# Interface edits in a minibinder against 2-phosphoglycerate kinase

The target was 2-phosphoglycerate kinase from Actinomycetes.

Target sequence: MLVVGGASGMGKTGVGRALARRYDVPVVEVDDIVEALLAVTLPEHLPEVHFWRTHPEAAHRTPESVVERQIAIAEALEPAIEAVVANHVGTDTPVILEGDYILPGPATPHGPVRAVFLHEDDEGQVTANYLRREPEAGPQRHRARVSVLYGRWLAAQARAAGVPVVAPRPWEDLAGRVAETVGDAATTTAAPARTAAPQSLPRRSPAA

Starting binder sequence: MDAEREFGLPPPSPRLRERLRRALARAGLDPALLDDFLDPAISPDRDLRRSFYAPRSLSRSGQSAIIARVVDELAARQR

Backbone model:
């Protein structure tokens, strides 16, 4: 199972899709987990998950305060994300899991969960990334600063946990660099989940 | 829309408007309430309208939470 973390604007979605094709596994987005939780829980049950719902004006405040809130939301989501990860590991159904709120804790260098965190530290570059995706929005400088600050915090957590941090640029080889980084720890613990574990002859090619 | 005059922000994208419309329908509300929400003469809560115009400062899930708040407010008015 492979986890792709990092702040918004770092290229997670693109690399997640490319890796899903490479490994012939689906993508699971943490944003879908959040969407489900918003629909079936109330703010009094999960106040941090609902924070932007109960305090929408806080999104305009200082980038540092927005980042503090993003961290609190990521921490509140940790049991839900861990449950999803544990289910995929326990049922041998490997996926690419990607999202802004993923913390490095589920990943270990030698365990069944491999992770990489994408981080771009240049606010100008992240502003350009948003402008390229949403040209009619103009420069989104506040959003880019939030992304860089939150991404720095995530990168520090990843490094402290021994989880690789990868720069998104150059974009054209990002998926290859990520695959190389996690492939150094061998391919995922389960060879694609279609077989019994003991051994796989080289002929288990997905070329069919 | 007059988001540029009121907030100095671009108008809501067609995709953002469609997300709210779908959320209203899912909640059993008239999707036309979207236009009422965006009209400052009908919806005086300036801070909530600004938050809807600026959800691009959040991730997709943060944007979803803002949309959920707008739906909550419109549902409460239906009482």
């Amino acid at each position: 199972m492979l986890v792709v973390g990092g702040a918004s604007g770092m290229g997670k979605t693109g690399v997640g899709r490319a890796l899903a094709r490479r490994y012939d596994v689906p993508v699971v987005e943490v944003d879908d987990i959040v969407e489900a939780l918003l629909a079936v829980t109330l703010p009094e049950h999960l106040p941090e998950v609902h924070f932007w719902r109960t305090h929408p004006e806080a999104a305009h405040r200082t980038p540092e305060s927005v980042v503090e809130r993003q961290i609190a939301i990521a921490e509140a989501l940790e049991p839900a994300i861990e449950a999803v990860v544990a289910n995929h590991v326990g049922t041998d159904t490997p996926v690419i899991l990607e999202g802004d709120y993923i913390l490095p804790g589920p990943a270990t260098p030698h365990g069944p969960v491999r992770a990489v965190f994408l981080h771009e530290d240049d606010e100008g570059q992240v502003t350009a990334n948003y402008l390229r995706r949403e040209p009619e929005a103009g420069p989104q400088r506040h959003r880019a600063r939030v992304s860089v600050l939150y991404g720095r915090w995530l990168a520090a957590q990843a490094r402290a946990a021994g989880v690789p941090v990868v720069a998104p640029r150059p974009w054209e080889d990002l998926a290859g660099r990520v695959a190389e980084t996690v492939g150094d720890a061998a391919t995922t613990t389960a060879a694609p989940a279609r077989t019994a574990a003991p051994q796989s002859l080289p002929r288990r090619s997905p070329a069919a | 829309m007059d988001a540029e005059r009121e907030f100095g922000l671009p108008p809501p994208s067609p995709r953002l408007r469609e997300r709210l419309r779908r959320a209203l329908a899912r909640a059993g509300l008239d999707p036309a309430l979207l236009d009422d929400f965006l009209d400052p003469a009908i919806s005086p809560d300036r801070d909530l309208r600004r938050s809807f115009y600026a959800p691009r400062s959040l991730s997709r899930s943060g944007q979803s939470a803002i949309i959920a708040r707008v739906v909550d407010e419109l549902a409460a008015r239906q009482r």

Every structure and every verdict on binding came from computational prediction rather than measurement.

## The surface around target Trp52 and Pro56

The first design made the edits p.Leu58Ala, p.Ser64Asn, p.Ala68Gln and p.Arg69Asn in the starting binder, which served as the reference (the best design so far). Binder Leu58 had rested against target Trp52 and Ala59, and Ser64 had hydrogen-bonded to target Glu35. Binder Ala68 and Arg69 had lain against target Arg53, with Arg69 also bonding to the target backbone. The result was a far poorer predicted binder, with no reliable placement on the target. Shortening the leucine may have uncovered a hydrophobic patch, although any of the edits could have contributed.

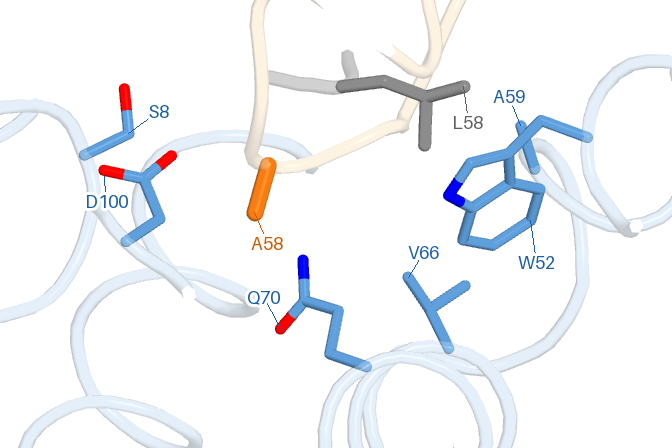
The p.Leu58Ala edit near target Trp52 and Ala59, with the old side chain gray, the new one orange and target residues blue. These views use one predicted model apiece and draw its polar contacts as dashes; the description keeps to bonds found in a majority of the models.

The next design combined p.Ser51Glu and p.Ser61Ala. Binder Ser51 had hydrogen-bonded to target His60 and the Pro56 backbone, while Ser61 had bonded to target Asp31 and touched Val34. This too was a much poorer predicted binder, and its contacts could not be assigned. Glutamate may have fitted badly so near the target backbone, and alanine had no hydroxyl to offer the aspartate.

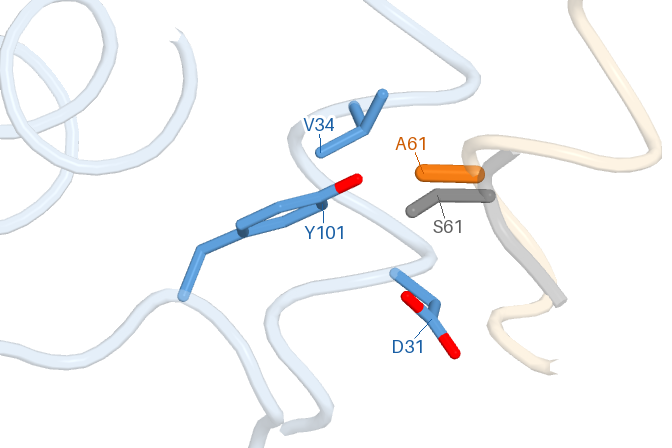
The p.Ser61Ala edit, overlaid on the reference pose, with target Asp31 and Val34.

Another design introduced p.Ser57Asn, p.Ala68Leu, p.Arg69Gln and p.Asp72Val. Binder Ser57 had only grazed the target, but the other three residues had converged on target Arg53, Asp72 through a salt bridge. It proved a far poorer predicted binder. No dependable complex emerged, perhaps because valine left the target arginine without its countercharge while the surrounding packing also changed.

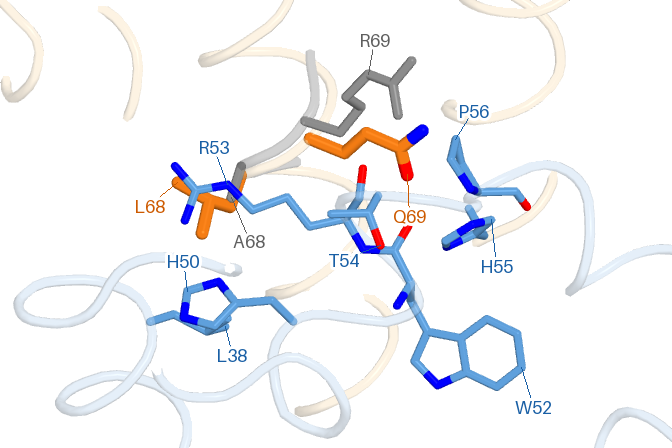
Edits p.Arg69Gln and p.Ala68Leu, overlaid on the reference pose, near target Trp52, Arg53 and Pro56.

The edits p.Leu48Val, p.Arg50Leu, p.Ser57Leu and p.Arg69Glu followed. Binder Leu48 had touched target Pro56, Arg50 had met target His60, and Ser57 had been peripheral. Binder Arg69 had bonded to the backbone of target Arg53 and Thr54. Again the design was a much poorer predicted binder with an uncertain position. Glutamate's inability to donate hydrogen bonds to backbone carbonyls offered one plausible explanation.

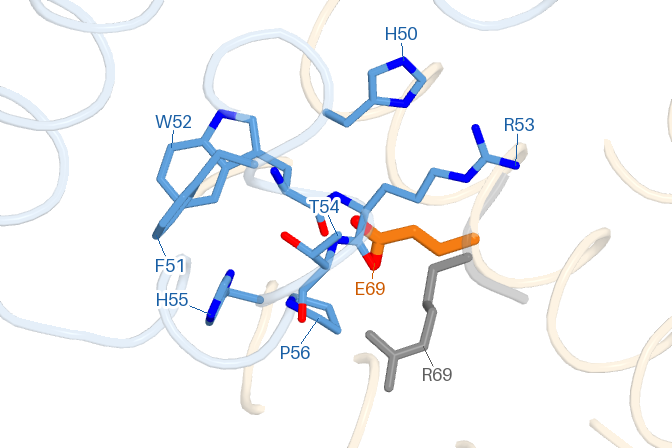
The p.Arg69Glu edit, overlaid on the reference pose, with target Arg53, Thr54 and Pro56.

## The flank around target His60 and Arg143

A further design carried p.Ala3Pro, p.Leu9Phe, p.Asp47Glu and p.Arg56Tyr. Binder Ala3 and Leu9 had made no lasting contact, Asp47 had brushed target His60, and Arg56 had bonded through its backbone to target Arg143. This combination was a better predicted binder and became the reference.

Binder Pro3 now lay against target Arg61 and Thr62, and Phe9 against target His60 and His142. The longer Glu47 hydrogen-bonded to target His60 and paired with the charge of target Arg61. Binder Tyr56 kept the backbone bond while covering target Ala137, Gln140 and Arg143, and the unedited Phe7 settled onto target Pro63, Arg141 and His142. Added aromatic surface and less positive charge probably suited this arginine-rich flank, although no edit was tested alone.

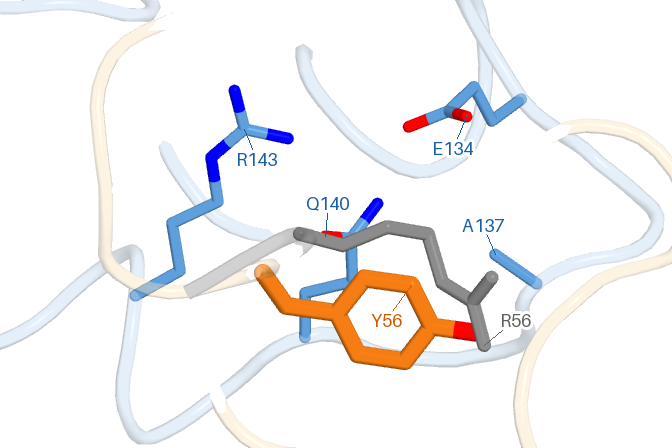
The p.Arg56Tyr edit with target Glu134, Ala137, Gln140 and Arg143.

## The central serines and the target's acidic patch

The new reference received p.Ser51Ile, p.Tyr56Thr, p.Gly62Ile and p.Ser64His. Binder Ser51 had bonded to the backbone of target Pro56 and Glu57, Tyr56 had covered target Arg143, Gly62 had skimmed target Trp52, and Ser64 had bonded to target Glu35. A far poorer predicted binder resulted, without a trustworthy arrangement of the chains. Bulky replacements for small residues may have crowded the interface.

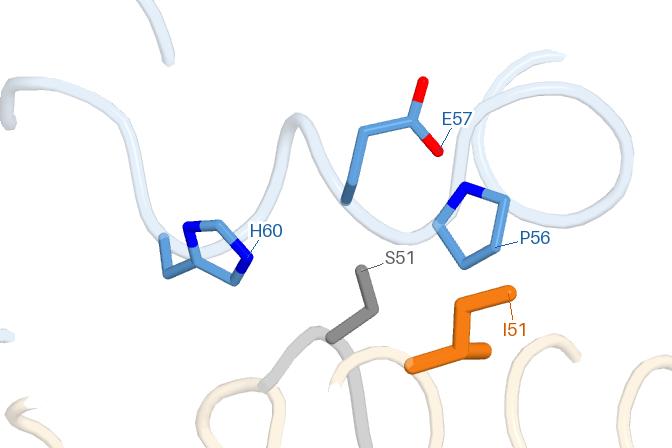
The p.Ser51Ile edit with target Pro56, Glu57 and His60.

Next came p.Pro14Glu, p.Ser51Ala, p.Arg60Pro and p.Gln63Lys. Binder Pro14 had touched target Glu136, Ser51 had held the target backbone, and Gln63 had grazed target Arg143. Binder Arg60 had formed salt bridges with target Glu29 and Asp32. The design was a much poorer predicted binder and could not be positioned reliably. Proline removed the charge facing the acidic patch and may have distorted the local backbone, while the new glutamate and lysine each risked meeting a like charge.

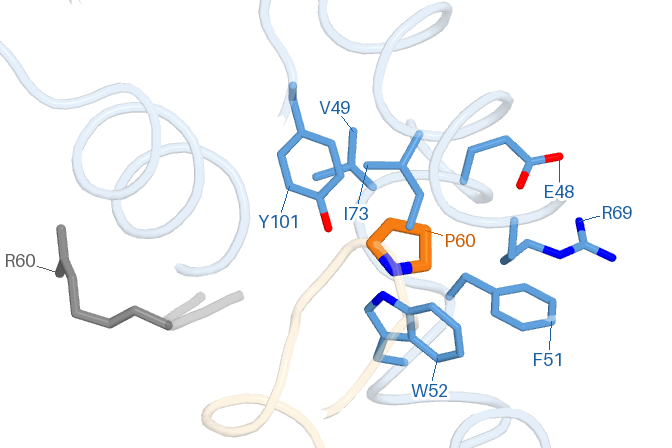
The p.Arg60Pro edit, overlaid on the reference pose, near target Phe51, Trp52 and Tyr101.

The following design joined p.Phe9Ser, p.Ser51Tyr, p.Ser59Met and p.Ser61Tyr. Binder Phe9 had contacted target His60 and His142, and Ser59 had lightly touched target Asp31, Asp100 and Tyr101. Binder Ser51 and Ser61 had bonded to the target backbone and target Asp31, respectively. It was also a far poorer predicted binder, leaving no interpretable contacts. The serine sites probably lacked room for such large side chains, and losing the phenylalanine may have added to the cost.

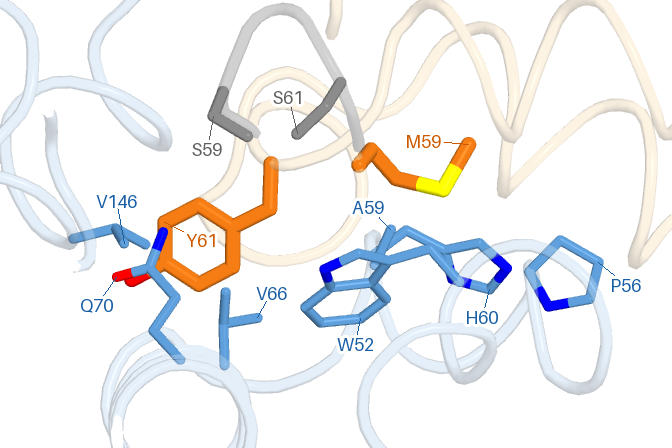
Edits p.Ser61Tyr and p.Ser59Met, overlaid on the reference pose, near target Trp52, Ala59 and His60.

In another design, p.Ser51Asp accompanied p.Ser57Gly, p.Ser59Ala and p.Ala65Lys. Binder Ser51 and Ser57 had bonded to the target backbone, the latter at Ala59, while Ser59 had sat near target Tyr101 and Ala65 had nestled against target Trp52 and Arg53. Once more the outcome was a much poorer predicted binder with no settled placement. Lost hydroxyls could have been responsible, as could a long, positive lysine beside the target arginine.

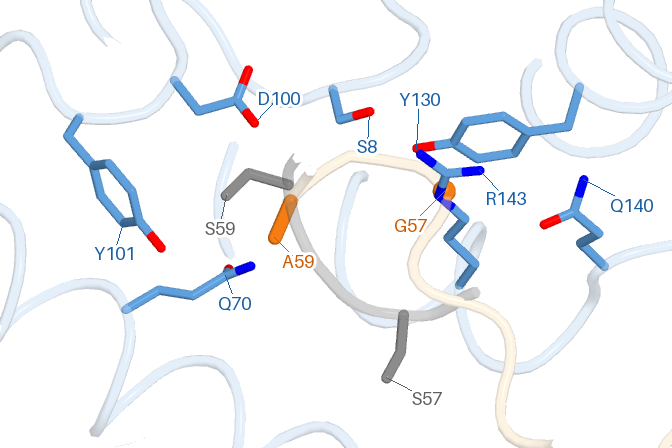
Edits p.Ser57Gly and p.Ser59Ala, overlaid on the reference pose, near target Asp100, Tyr101 and Arg143.

## The contacts at target Arg53 and Arg141 to Arg143

The edits p.Pro55Ile and p.Asp72Glu were made together. Binder Pro55 had lacked a consistent partner, whereas Asp72 had formed the salt bridge with target Arg53. The pair gave a better predicted binder, and both edits were carried forward. Binder Glu72 kept the bridge, and Ile55 made no lasting contact. Nearby, binder Ser57 gained hydrogen bonds to target His142 and the Arg143 backbone, and Ser59 closed onto target Tyr101, although some contacts elsewhere were lost. Removing proline may have let this segment adjust, or glutamate may have reached the arginine more comfortably.

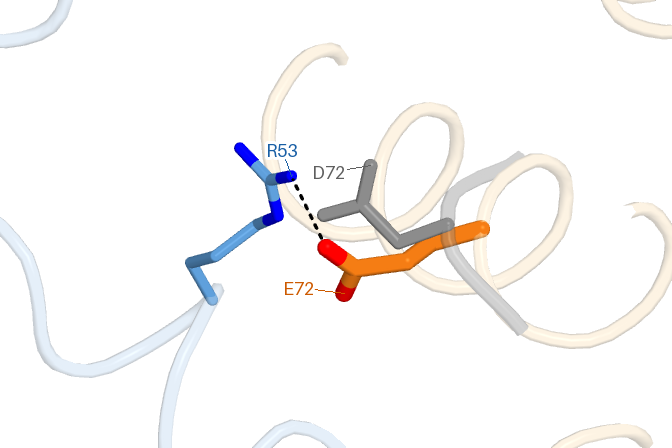
The p.Asp72Glu edit with target Arg53.

This reference was then given p.Pro10Val, p.Tyr56Asp, p.Ala68Tyr and p.Glu72Asp. Binder Pro10 had brushed target Ala137, Tyr56 had lain on target Arg143, and Ala68 and Glu72 had engaged target Arg53. The design was a poorer predicted binder. Binder Val10 stayed marginal, both aspartates kept their predecessors' partners, and Tyr68 added a hydrogen bond to target Glu35. However, binder Pro3 left target Arg61 and Thr62, and Phe7 left target Pro63. Loosening of the first helix may have outweighed the gains.

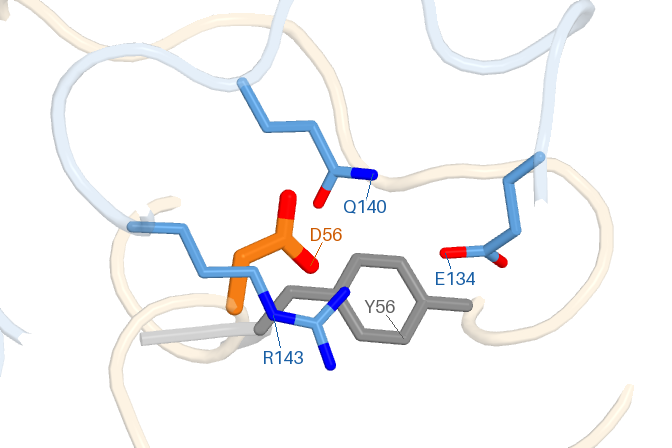
The p.Tyr56Asp edit with target Glu134, Gln140 and Arg143.

A subsequent design contained p.Phe7Asp, p.Glu47Pro, p.Ser57Asn and p.Ser61Ala. Binder Phe7 had sat among target Pro63, Arg141, His142 and Arg145, and Glu47 had engaged target His60 and Arg61. Binder Ser57 had bonded to target His142 and Arg143, and Ser61 to target Asp31. This was a far poorer predicted binder, although its contacts could still be read. Binder Asp7 disengaged, Pro47 lost the salt bridge, and Ala61 touched target Val34 and Glu35 without bonding to Asp31. Binder Asn57 still bonded to target His142 and found new partners, so the other edits seemed likelier causes.

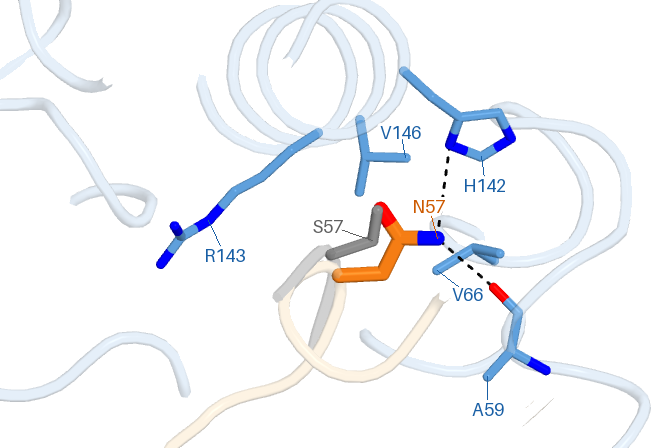
The p.Ser57Asn edit with target Ala59, His142 and Arg143.

## The periphery and the charged contacts

The edits p.Arg17Lys and p.Gln78Ala altered binder residues that had no persistent contact with the target. The design was about as good a predicted binder as the reference, which was retained. Neither new side chain engaged the target, consistent with mild changes away from the interface.

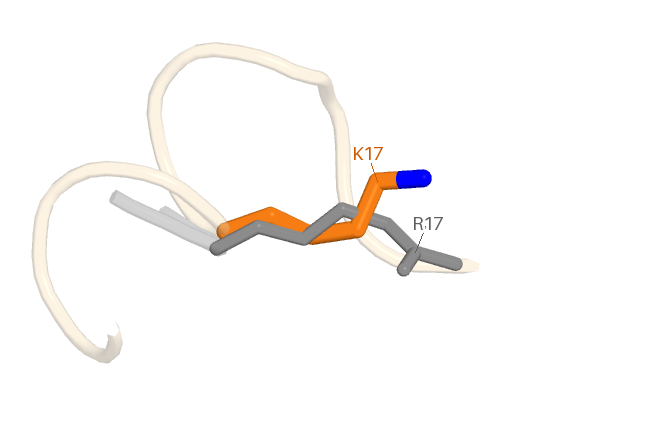
The p.Arg17Lys edit, with no target residue near enough to draw.

The set p.Arg5Gln, p.Leu34Ala, p.Arg46Pro and p.Gln78Ala likewise changed binder positions without regular target partners. It yielded a better predicted binder, which became the reference. The new residues also stayed clear of the target, but binder Ala54 regained contact with target Ala59, and Tyr56 lay against target Glu134 and hydrogen-bonded to it. Contacts at the edited sites did not explain the gain; reduced positive charge or a subtle shift in the fold may have helped.

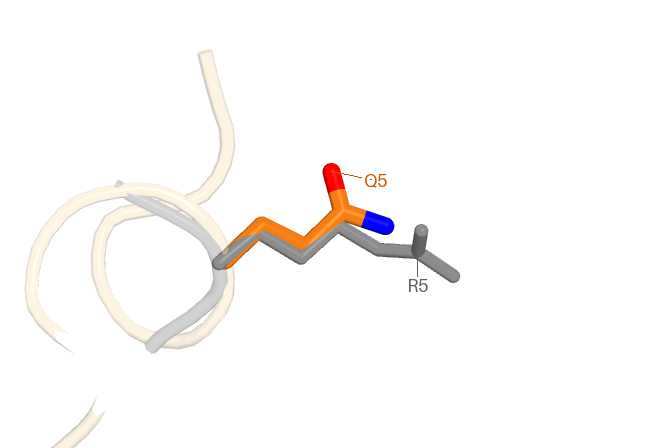
The p.Arg5Gln edit, with no target residue within drawing distance.

On that background, p.Glu6Lys was paired with p.Pro14Ile. Binder Glu6 had made a salt bridge with target Arg145 and a backbone hydrogen bond to target Arg141, while Pro14 had skimmed target Glu136. The result was a poorer predicted binder. Neither replacement held a contact, and binder Tyr56 lost its packing against target Glu134 and Gln140. Charge reversal beside the target arginines was the likeliest cause, though it was not isolated.

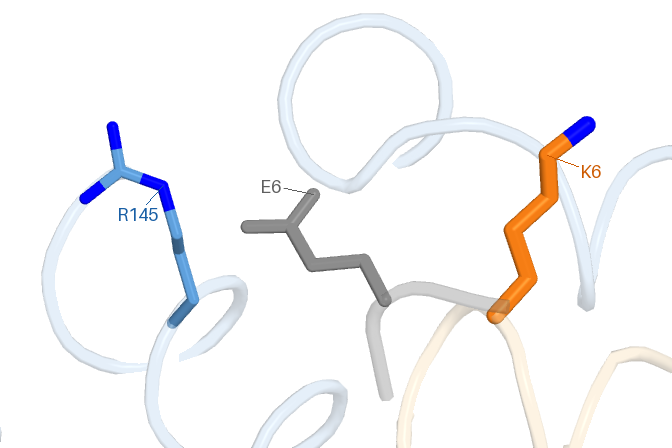
The p.Glu6Lys edit with target Arg145.

Another design brought together p.Pro14Ser, p.Arg50Ala, p.Arg60Met and p.Glu72Met. Binder Pro14 and Arg50 had made only glancing contacts, whereas Arg60 had paired with target Glu29 and Asp32, and Glu72 with target Arg53. It was a far poorer predicted binder, and its position on the target was unresolved. Methionine offered length without charge, suggesting that the salt bridges mattered.

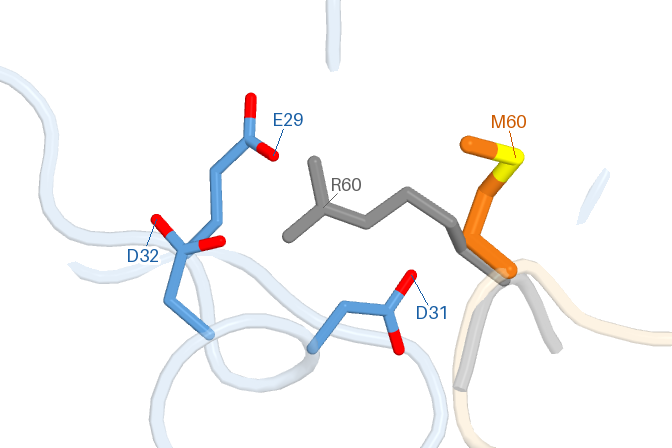
The p.Arg60Met edit with target Glu29, Asp31 and Asp32.

## The interface as a whole

The best design carried p.Ala3Pro, p.Arg5Gln, p.Leu9Phe, p.Leu34Ala, p.Arg46Pro, p.Asp47Glu, p.Pro55Ile, p.Arg56Tyr, p.Asp72Glu and p.Gln78Ala. It was a far better predicted binder than the start, with a confidently modelled interface.

Final binder sequence: MDPEQEFGFPPPSPRLRERLRRALARAGLDPALADDFLDPAISPDPELRRSFYAIYSLSRSGQSAIIARVVEELAARAR

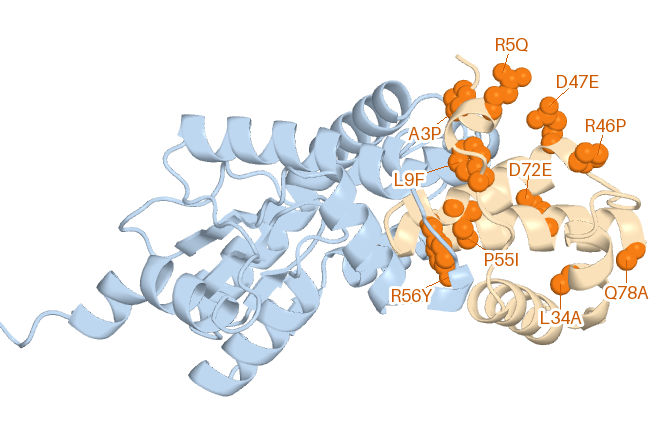
The final complex, with the target pale blue, the binder pale orange and side chains that differ from the start as orange spheres.

Because edits always came in groups, the preferences of single positions remained inferences. The predictions favored complementary charges: binder Arg60 against target Glu29 and Asp32, binder Glu6 against target Arg145, and an acid at binder position 72 against target Arg53. They also favored aromatic residues at binder positions 7, 9 and 56, along target His60, Pro63 and Gln140 to Arg145. Binder Leu58, Ala65 and Ile66 supplied nonpolar cover for target Trp52, while binder Arg69 and small serines at positions 51, 57, 59, 61 and 64 supplied hydrogen bonds.

The predictions disfavored designs that crowded those serine sites, removed the aromatic rings, or neutralized or reversed the paired charges. Every design that replaced binder Ser51, Arg60, Ser61 or Arg69 was a far poorer predicted binder. The predicted gains came from keeping this core and editing around it.